A nanobody against a putative quinol monooxygenase: working through the interface by trial

Target, a putative quinol monooxygenase from Actinomycetes (possibly one domain of it): MLTAILDLSLRPDDLEASLATLREILVDTRAFPGCAGVEVLVDTTDPTHVVVFERWDSDEADAAYRAWRAGEGASGLGDLLAAPPTLTRFHTVD
Binder, a nanobody, as it stands at the start: QVQLQESGGGLVQAGGSLRLSCAASGIAVSRSAVAWYRQTPGKQRERIAIIFRSGSIMYVDSVKGRFTISRDDAKNTMYLQMNSLIPEDTAVYYCNLGTASLEGTEEFWGRGTQVTVSS

Predicted complex (target, then binder):
């Protein structure tokens, strides 16, 4: 089980529309082979700071998903962002 | 309310073809991830084909080259063209649509249509 944490800084104009667009992008994430779940978290002190918490069945599933988003599955996520996103990966120990 | 109506199932000889349809109401096929699943008794339901919301298509290996998933946005309908059928394709086939919701993704299922391939 791999956990990927995607840290996002959204553009401040029309945050509601940006979150709606993000939810639509994540439909395909949740449907991608080996995705075990996705949560979208909004920082309680900064509504432009959003974290996407992803669980993947394997490192291979995560890698395949990233490759797909880099090509055929490109989502346009960058259009929502004020700064480049940060992606950090973890293996579950418990 | 969302409703999915499958049709096109039935009995067919090995080597034959069938086209399954899934007509949707209350939800736009064009804004959904759309998929076909199948299930044989005693086994888990298997997703065999998907059109992602992005438009990208994936198939499981057992049906690649024989089955084609498609959609007609104007008719709000998705299809599964099944060619070169073999007895192992005998199953109940379900359509599935997934869309964005405040709680993540909301899924909708058809009632299923039986496909029986005789040897």
């Amino acid at each position: 089980m791999l956990t990927a944490i995607l840290d996002l800084s959204l553009r401040p104009d029309d945050l509601e529309a940006s979150l709606a667009t993000l939810r639509e992008i994540l439909v395909d994430t949740r449907a991608f082979p080996g995705c075990a779940g996705v949560e979208v978290l909004v920082d309680t002190t900064d509504p432009t700071h959003v974290v996407v918490f992803e669980r993947w069945d394997s490192d291979e599933a995560d890698a395949a998903y990233r490759a797909w988003r880099a090509g055929e599955g490109a989502s346009g996520l960058g259009d929502l962002l004020a700064a480049p996103p940060t992606l950090t990966r973890f293996h579950t120990v418990d | 309310q969302v409703q999915l109506q499958e049709s096109g199932g039935g009995l067919v000889q090995a080597g034959g073809s069938l086209r399954l349809s899934c007509a949707a109401s209350g939800i736009a096929v064009s804004r959904s991830a759309v998929a076909w699943y199948r299930q044989t008794p005693g086994k888990q339901r298997e997703r065999i084909a998907i059109i992602f919301r992005s438009g990208s298509i994936m198939y499981v290996d057992s049906v690649k080259g024989r089955f084609t998933i498609s959609r007609d946005d104007a008719k709000n309908t998705m299809y599964l063209q099944m060619n070169s059928l073999i007895p192992e394709d005998t199953a109940v086939y379900y359509c599935n649509l997934g869309t964005a919701s405040l709680e993540g993704t909301e899924e909708f299922w058809g009632r299923g249509t039986q496909v029986t391939v005789s040897s």

Both chains are numbered sequentially from their first residue. The structures and the verdicts on binding below are all computed from modelled complexes; none is measured.

The site on the target combines a helical stretch (R23, E24, L26, V27, D28, R30, A31), the loop residues F32 and P33, and a second patch made of helical W68 and R69 with loop residues E72, G73, A74 and S75. It therefore offers greasy, aromatic and charged surface close together. In the starting model the binder reaches it mostly through CDR2. F52 lies against D28, A31, F32 and W68, and S56 hydrogen-bonds to W68 and E72. Framework R47 hydrogen-bonds to the backbone of A31, and R31 in CDR1 forms a salt bridge with E24.

Trial 1 makes three mutations in CDR2: R53L, S54V and M58P. R53 packs against E24 and V27 and has a salt bridge with E24, S54 packs against W68, and M58 rests on F32 and P33. The backbones of 53 and 54 both hydrogen-bond to D28. What happens when all three change?

Prediction: the set is computed to be plainly favorable, and all three mutations join the working design. L53 gives up the salt bridge but still packs on E24 and V27, and V54 adds G73 to its contact with W68. Both backbone bonds to D28 remain. P58 has no lasting contact, while the binder's T105 now packs on V27 and R30. Greasier side chains may suit V27 and W68, but the trial cannot say which mutation matters.

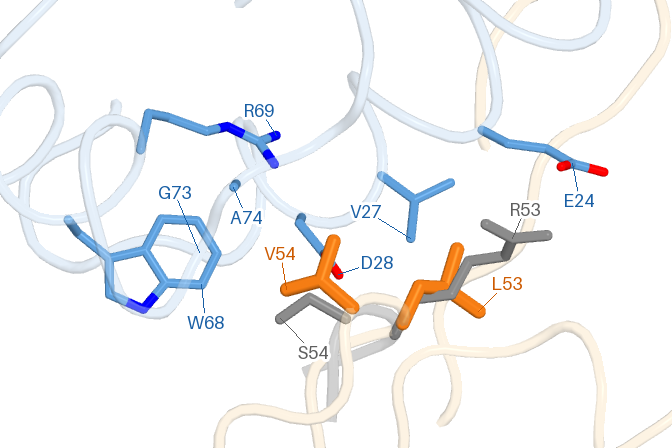
R53L and S54V near the target's E24, V27, D28, W68, R69, G73 and A74, with old side chains gray, new ones orange and target residues blue. Dashes in these pictures mark polar contacts in a single prediction; only those that persist from model to model count as bonds in the text.

Trial 2 tests I50V, also in CDR2. I50 only grazes the target's A31. Does trimming it slightly matter?

Prediction: I50V is computed to be strongly unfavorable, so I50 stays. V50 has no steady contact, though other binder residues gain some: R47 on P33, L53 on D28 and T105 on L26. The contacts do not explain so large a drop.

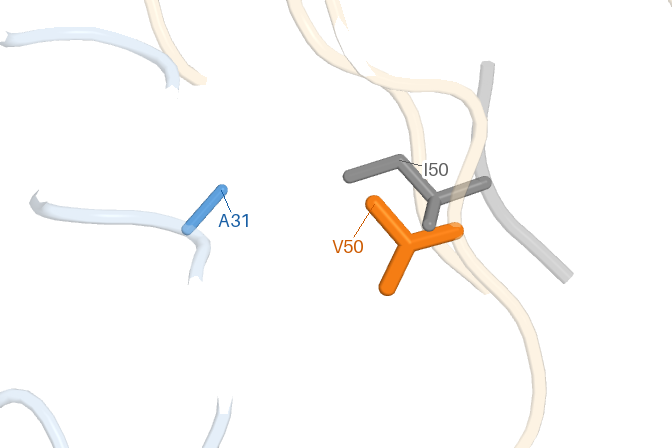
I50V beside the target's A31.

Trial 3 turns to CDR3 with A100R. A100 is a small residue packed against R23 and E24, one positive and one negative. Would a long, positive side chain do better here?

Prediction: A100R is computed to be strongly unfavorable, and A100 is kept. R100 still packs on R23 and E24 and even forms a salt bridge with E24, while R47 gains packing on P33. A likely reason is that the long side chain is too bulky for a place that a small one fills.

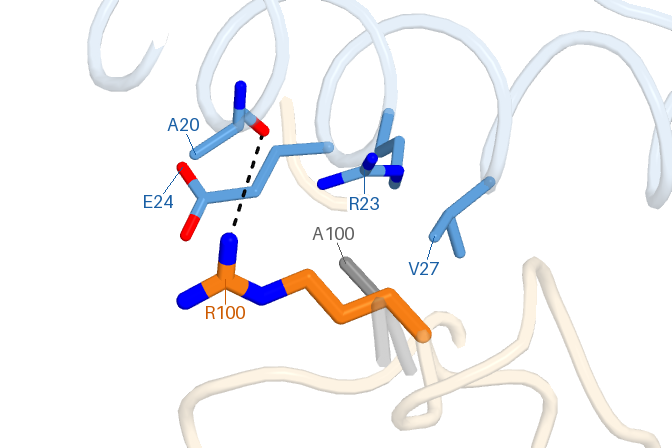
A100R near the target's A20, R23, E24 and V27.

Trial 4 tests L102R, further along CDR3. L102 makes only slight contact with the target's R23. What does exchanging a greasy side chain for a charged one do?

Prediction: L102R is computed to be plainly favorable, and R102 enters the working design. It forms a salt bridge with E16, V54 gains contact with S75, and T105 loses its packing on R30. Perhaps a polar side chain simply suits this sparsely contacted position better than leucine; the salt bridge may or may not contribute.

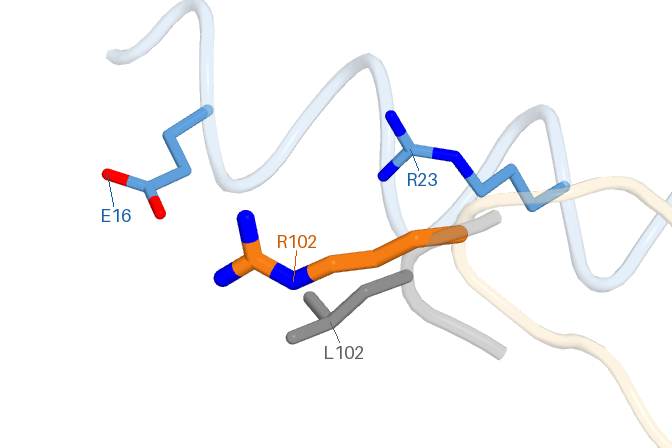
L102R near the target's E16 and R23.

Trial 5 combines L53Q in CDR2 with G98L and A100G in CDR3. L53 packs on E24 and V27 and its backbone bonds to D28, G98 lightly touches V27, and A100 packs on R23 and E24. Can the interface absorb all three?

Prediction: the combination is computed to be strongly unfavorable, and none of it is kept. The binder moves to a different placement, where Q53 packs on R66 and A70, L98 on E60, A63 and A64, and G100 only brushes F32, A64 and W68. Swapping leucine for polar glutamine may weaken the hold on V27, but the three effects cannot be separated.

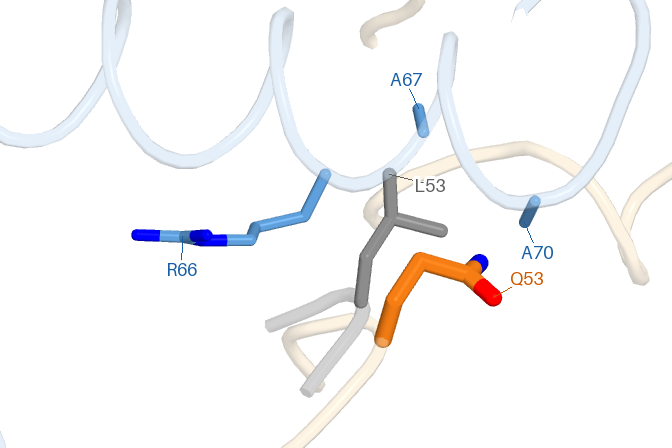
L53Q near the target's R66, A67 and A70, with the old binder laid onto the new pose.

Trial 6 tests F52R in CDR2. F52 packs on D28, A31, F32 and W68, touching both patches of the site. Can arginine take over, given that D28 is negative?

Prediction: F52R is computed to be strongly unfavorable, and F52 stays. The model no longer settles on a trustworthy placement, so no new contacts can be read. The likely loss is the aromatic, greasy surface that F52 offers to A31, F32 and W68.

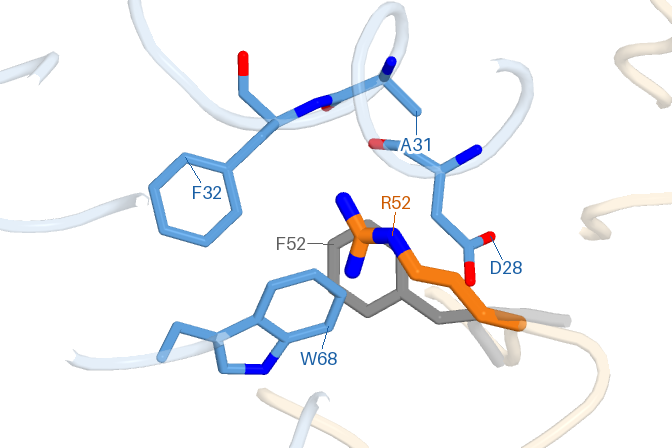
F52R near the target's D28, A31, F32 and W68, with the variant laid onto the earlier design's pose.

Trial 7 tests T105W in CDR3. T105 packs on V27 and hydrogen-bonds to R30. Would a large aromatic ring grip this spot more firmly?

Prediction: T105W is computed to be strongly unfavorable, and T105 remains. Here too the modelled placement is too uncertain to yield contacts. Tryptophan is probably too large for the space that threonine occupies.

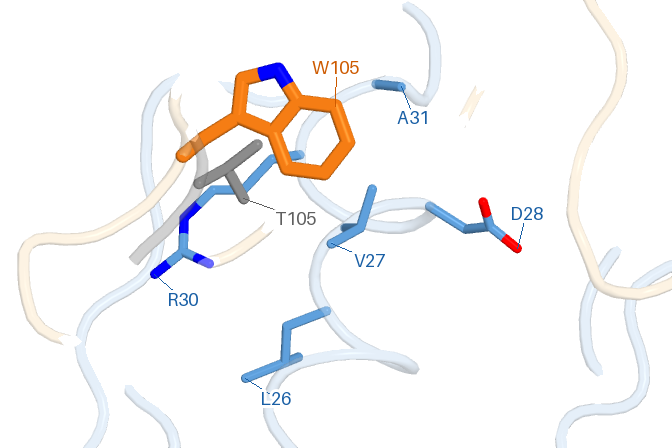
T105W near the target's L26, V27, D28, R30 and A31, with the variant laid onto the earlier design's pose.

Trial 8 tests G104P, next door in CDR3. G104 has only a faint contact with the target's R30. Does proline fit in its place?

Prediction: G104P is computed to be plainly unfavorable, and G104 is kept. P104 has no steady contact. Since glycine is the most flexible residue and proline the most rigid, the loop may no longer take up its preferred shape.

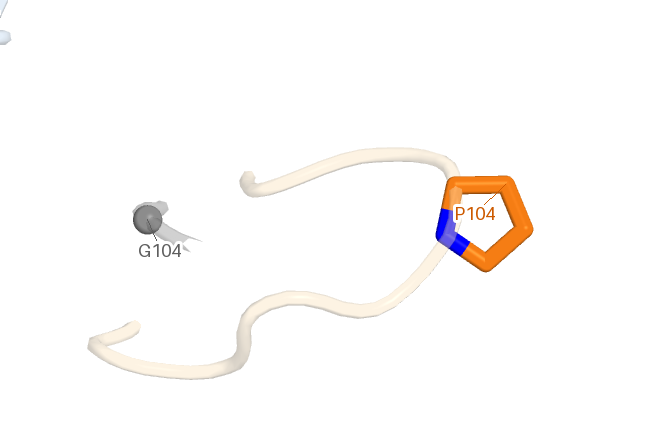
G104P, with the old binder laid onto the new pose and no target residue close enough to be drawn.

Trial 9 puts a different side chain at the same position, G104Q. The glycine still does no more than graze R30. Could a longer, polar, uncharged group find a partner?

Prediction: G104Q is computed to be strongly unfavorable, and G104 stays. Q104 makes only slight contact with R23, although T105 gains packing on R30. The contacts explain little; the added bulk may disturb the loop.

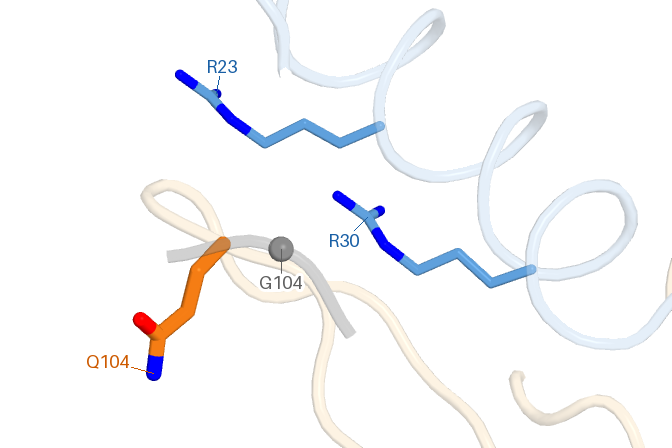
G104Q near the target's R23 and R30.

Trial 10 tests G104R, again replacing the glycine that faintly meets R30. Does a positive charge change the picture?

Prediction: G104R is computed to be strongly unfavorable, so glycine is retained. R104 has no steady contact and L53 loses its packing on E24, even as R102 gains a backbone hydrogen bond to R23 and T105 packs on R30. Bulk is again a plausible cause, and a positive side chain has little to gain near R30.

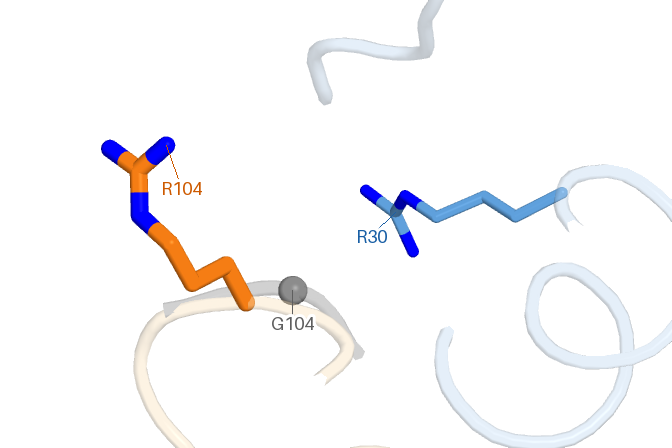
G104R near the target's R30.

Trial 11 returns to CDR2 with S56R. S56 hydrogen-bonds to W68 and E72 and packs against both. Would arginine, opposite in charge to E72, improve on that?

Prediction: S56R is computed to be strongly unfavorable, and S56 stays. R56 does form a salt bridge with E72 and packs on it, but the contacts with W68 disappear. V54 also loses S75, while T105 gains L26. The new charge pair probably does not repay the loss at W68.

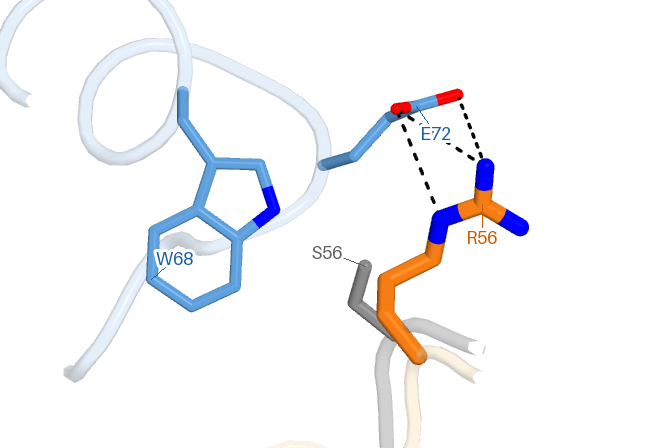
S56R near the target's W68 and E72.

Trial 12 tests S101D in CDR3. S101 lightly touches the target's R23. Does a negative charge near that arginine help?

Prediction: S101D is computed to be plainly unfavorable, and S101 is kept. D101 touches R23 as lightly as serine did, and T105 gains packing on R30. Nothing in these contacts accounts for the decline.

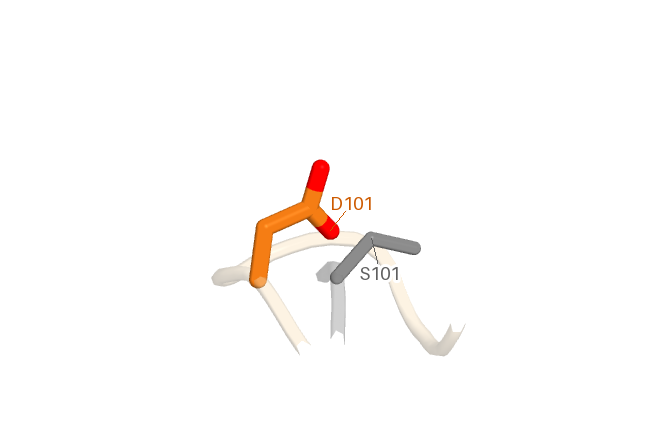
S101D, with no target residue close enough to be drawn.

Trial 13 tests V54E in CDR2. V54 packs on W68, G73 and S75, and its backbone hydrogen-bonds to D28. Can a charged side chain sit here?

Prediction: V54E is computed to be strongly unfavorable, and V54 stays. E54 keeps the backbone bond and the packing on W68 but loses G73 and S75. Its neighbor S56 loses its packing on W68 and its bond to E72, while T105 gains R30. The likely problem is repulsion, since E54 places a negative charge close to D28.

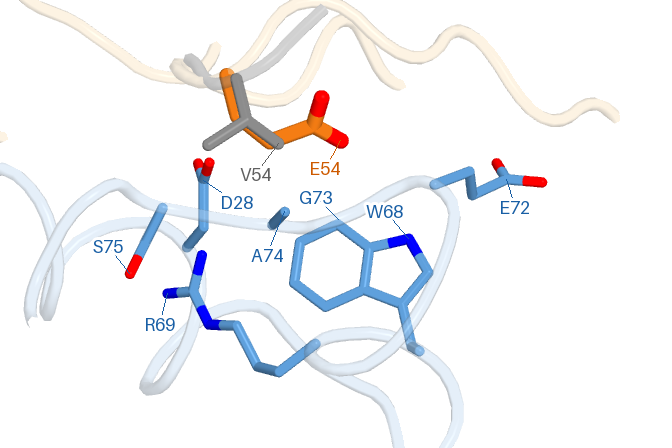
V54E near the target's D28, W68, R69, E72, G73, A74 and S75.

Trial 14 tests G98A in CDR3. G98 just touches the target's V27. Can adding a single methyl group make a difference?

Prediction: G98A is computed to be plainly favorable, and A98 joins the working design. Its own contact with V27 remains slight, and elsewhere R31 loses its salt bridge with E24 and V54 loses S75. The contacts do not explain the gain; alanine, less flexible than glycine, may steady the loop.

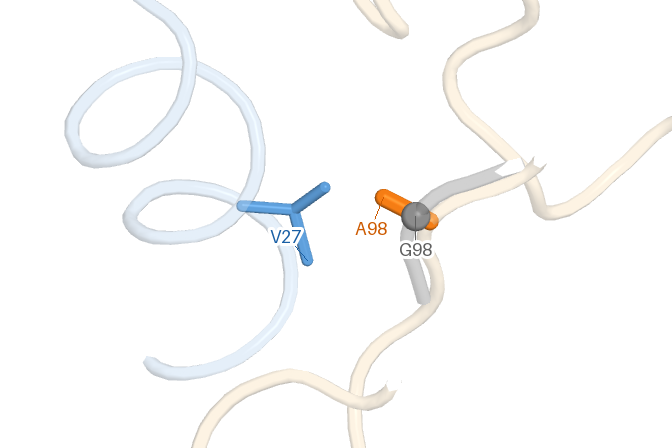
G98A near the target's V27.

Trial 15 combines V54T in CDR2 with A100D and S101G in CDR3. V54 packs on W68 and G73 with its backbone bonded to D28, A100 packs on R23 and E24, and S101 grazes R23. Do the three work together?

Prediction: the combination is computed to be plainly unfavorable, and all three are dropped. T54 keeps the backbone bond and G73 but loses W68. D100 packs on R23 and forms a salt bridge with it but no longer packs on E24, and G101 gains a backbone bond to R23. R31 regains its salt bridge with E24, and L53 packs on D28. The lost packing on W68 may contribute, though no mutation can be singled out.

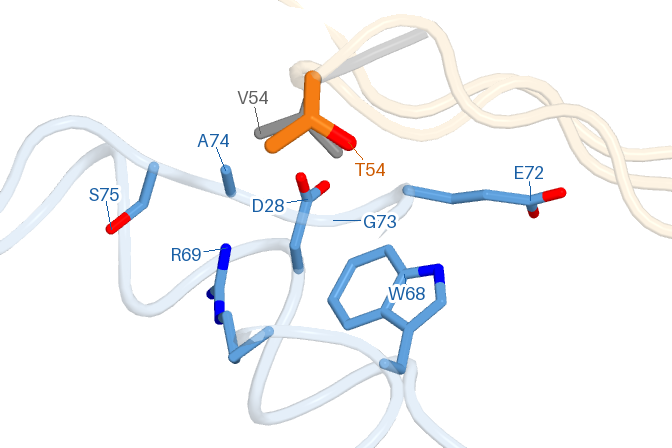
V54T near the target's D28, W68, R69, E72, G73, A74 and S75.

Trial 16 tests S101T in CDR3. S101 has only its light touch on R23. Does a slightly larger residue that keeps the hydroxyl group matter?

Prediction: S101T is computed to be neither favorable nor unfavorable, and S101 is kept. T101 touches R23 just as lightly, and R31 regains its salt bridge with E24. Threonine is chemically close to serine, which probably explains the small effect.

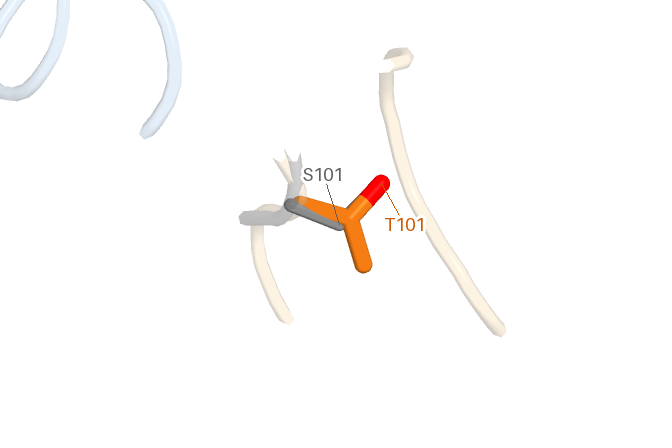
S101T, with no target residue close enough to be drawn.

Trial 17 tests R102T in CDR3. In the current model R102 only brushes R23, without its earlier salt bridge to E16. Is its charge needed?

Prediction: R102T is computed to be neutral, and R102 stays. T102 also makes only slight contact with R23. Both side chains are polar, and this position seems not to depend on the charge.

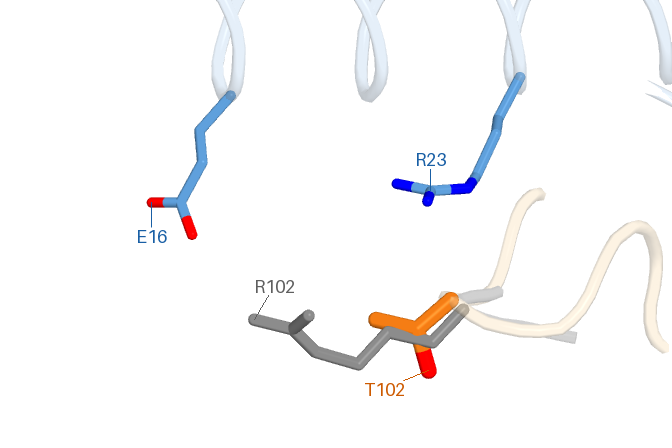
R102T near the target's E16 and R23.

The best design overall is therefore the one that carries R53L, S54V, M58P, L102R and G98A. It is computed to be strongly favorable compared with the start, and its modelled interface is confident.

Final binder sequence: QVQLQESGGGLVQAGGSLRLSCAASGIAVSRSAVAWYRQTPGKQRERIAIIFLVGSIPYVDSVKGRFTISRDDAKNTMYLQMNSLIPEDTAVYYCNLATASREGTEEFWGRGTQVTVSS

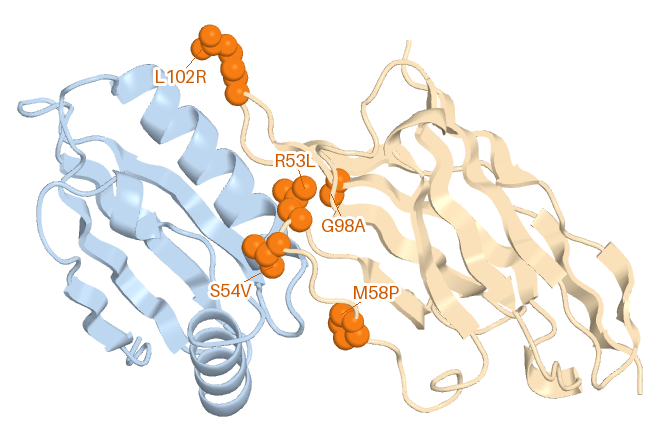
The whole final complex, with the target pale blue, the binder pale orange and the side chains that differ from the start shown as orange spheres.

What does this target want from a binder? The predictions favor a CDR2 that presents an aromatic residue at 52, facing A31, F32 and W68, and a small polar one at 56, bonded to W68 and E72. Arginine is unfavorable at either position. At 54 they favor valine beside W68 and G73, and disfavor a negative charge near D28. Leucine at 53 suits V27, though it was only tested alongside other mutations. I50 is best left alone, for reasons the contacts do not show.

In CDR3, the predictions favor small residues: alanine at 100 against R23 and E24, threonine at 105 against V27 and R30, and glycine at 104, where proline, glutamine and arginine all do worse. Alanine is preferred to glycine at 98. Position 101 accepts serine or threonine but not aspartate, and 102 accepts arginine or threonine, with arginine preferred to leucine.

The broader lesson is to be wary of adding charge just to gain a salt bridge. A100R and S56R each form one and are still predicted to be worse, while the set containing R53L loses one and is predicted to be better. On this site, fit and preserved contacts with W68 appear to be the safer guides.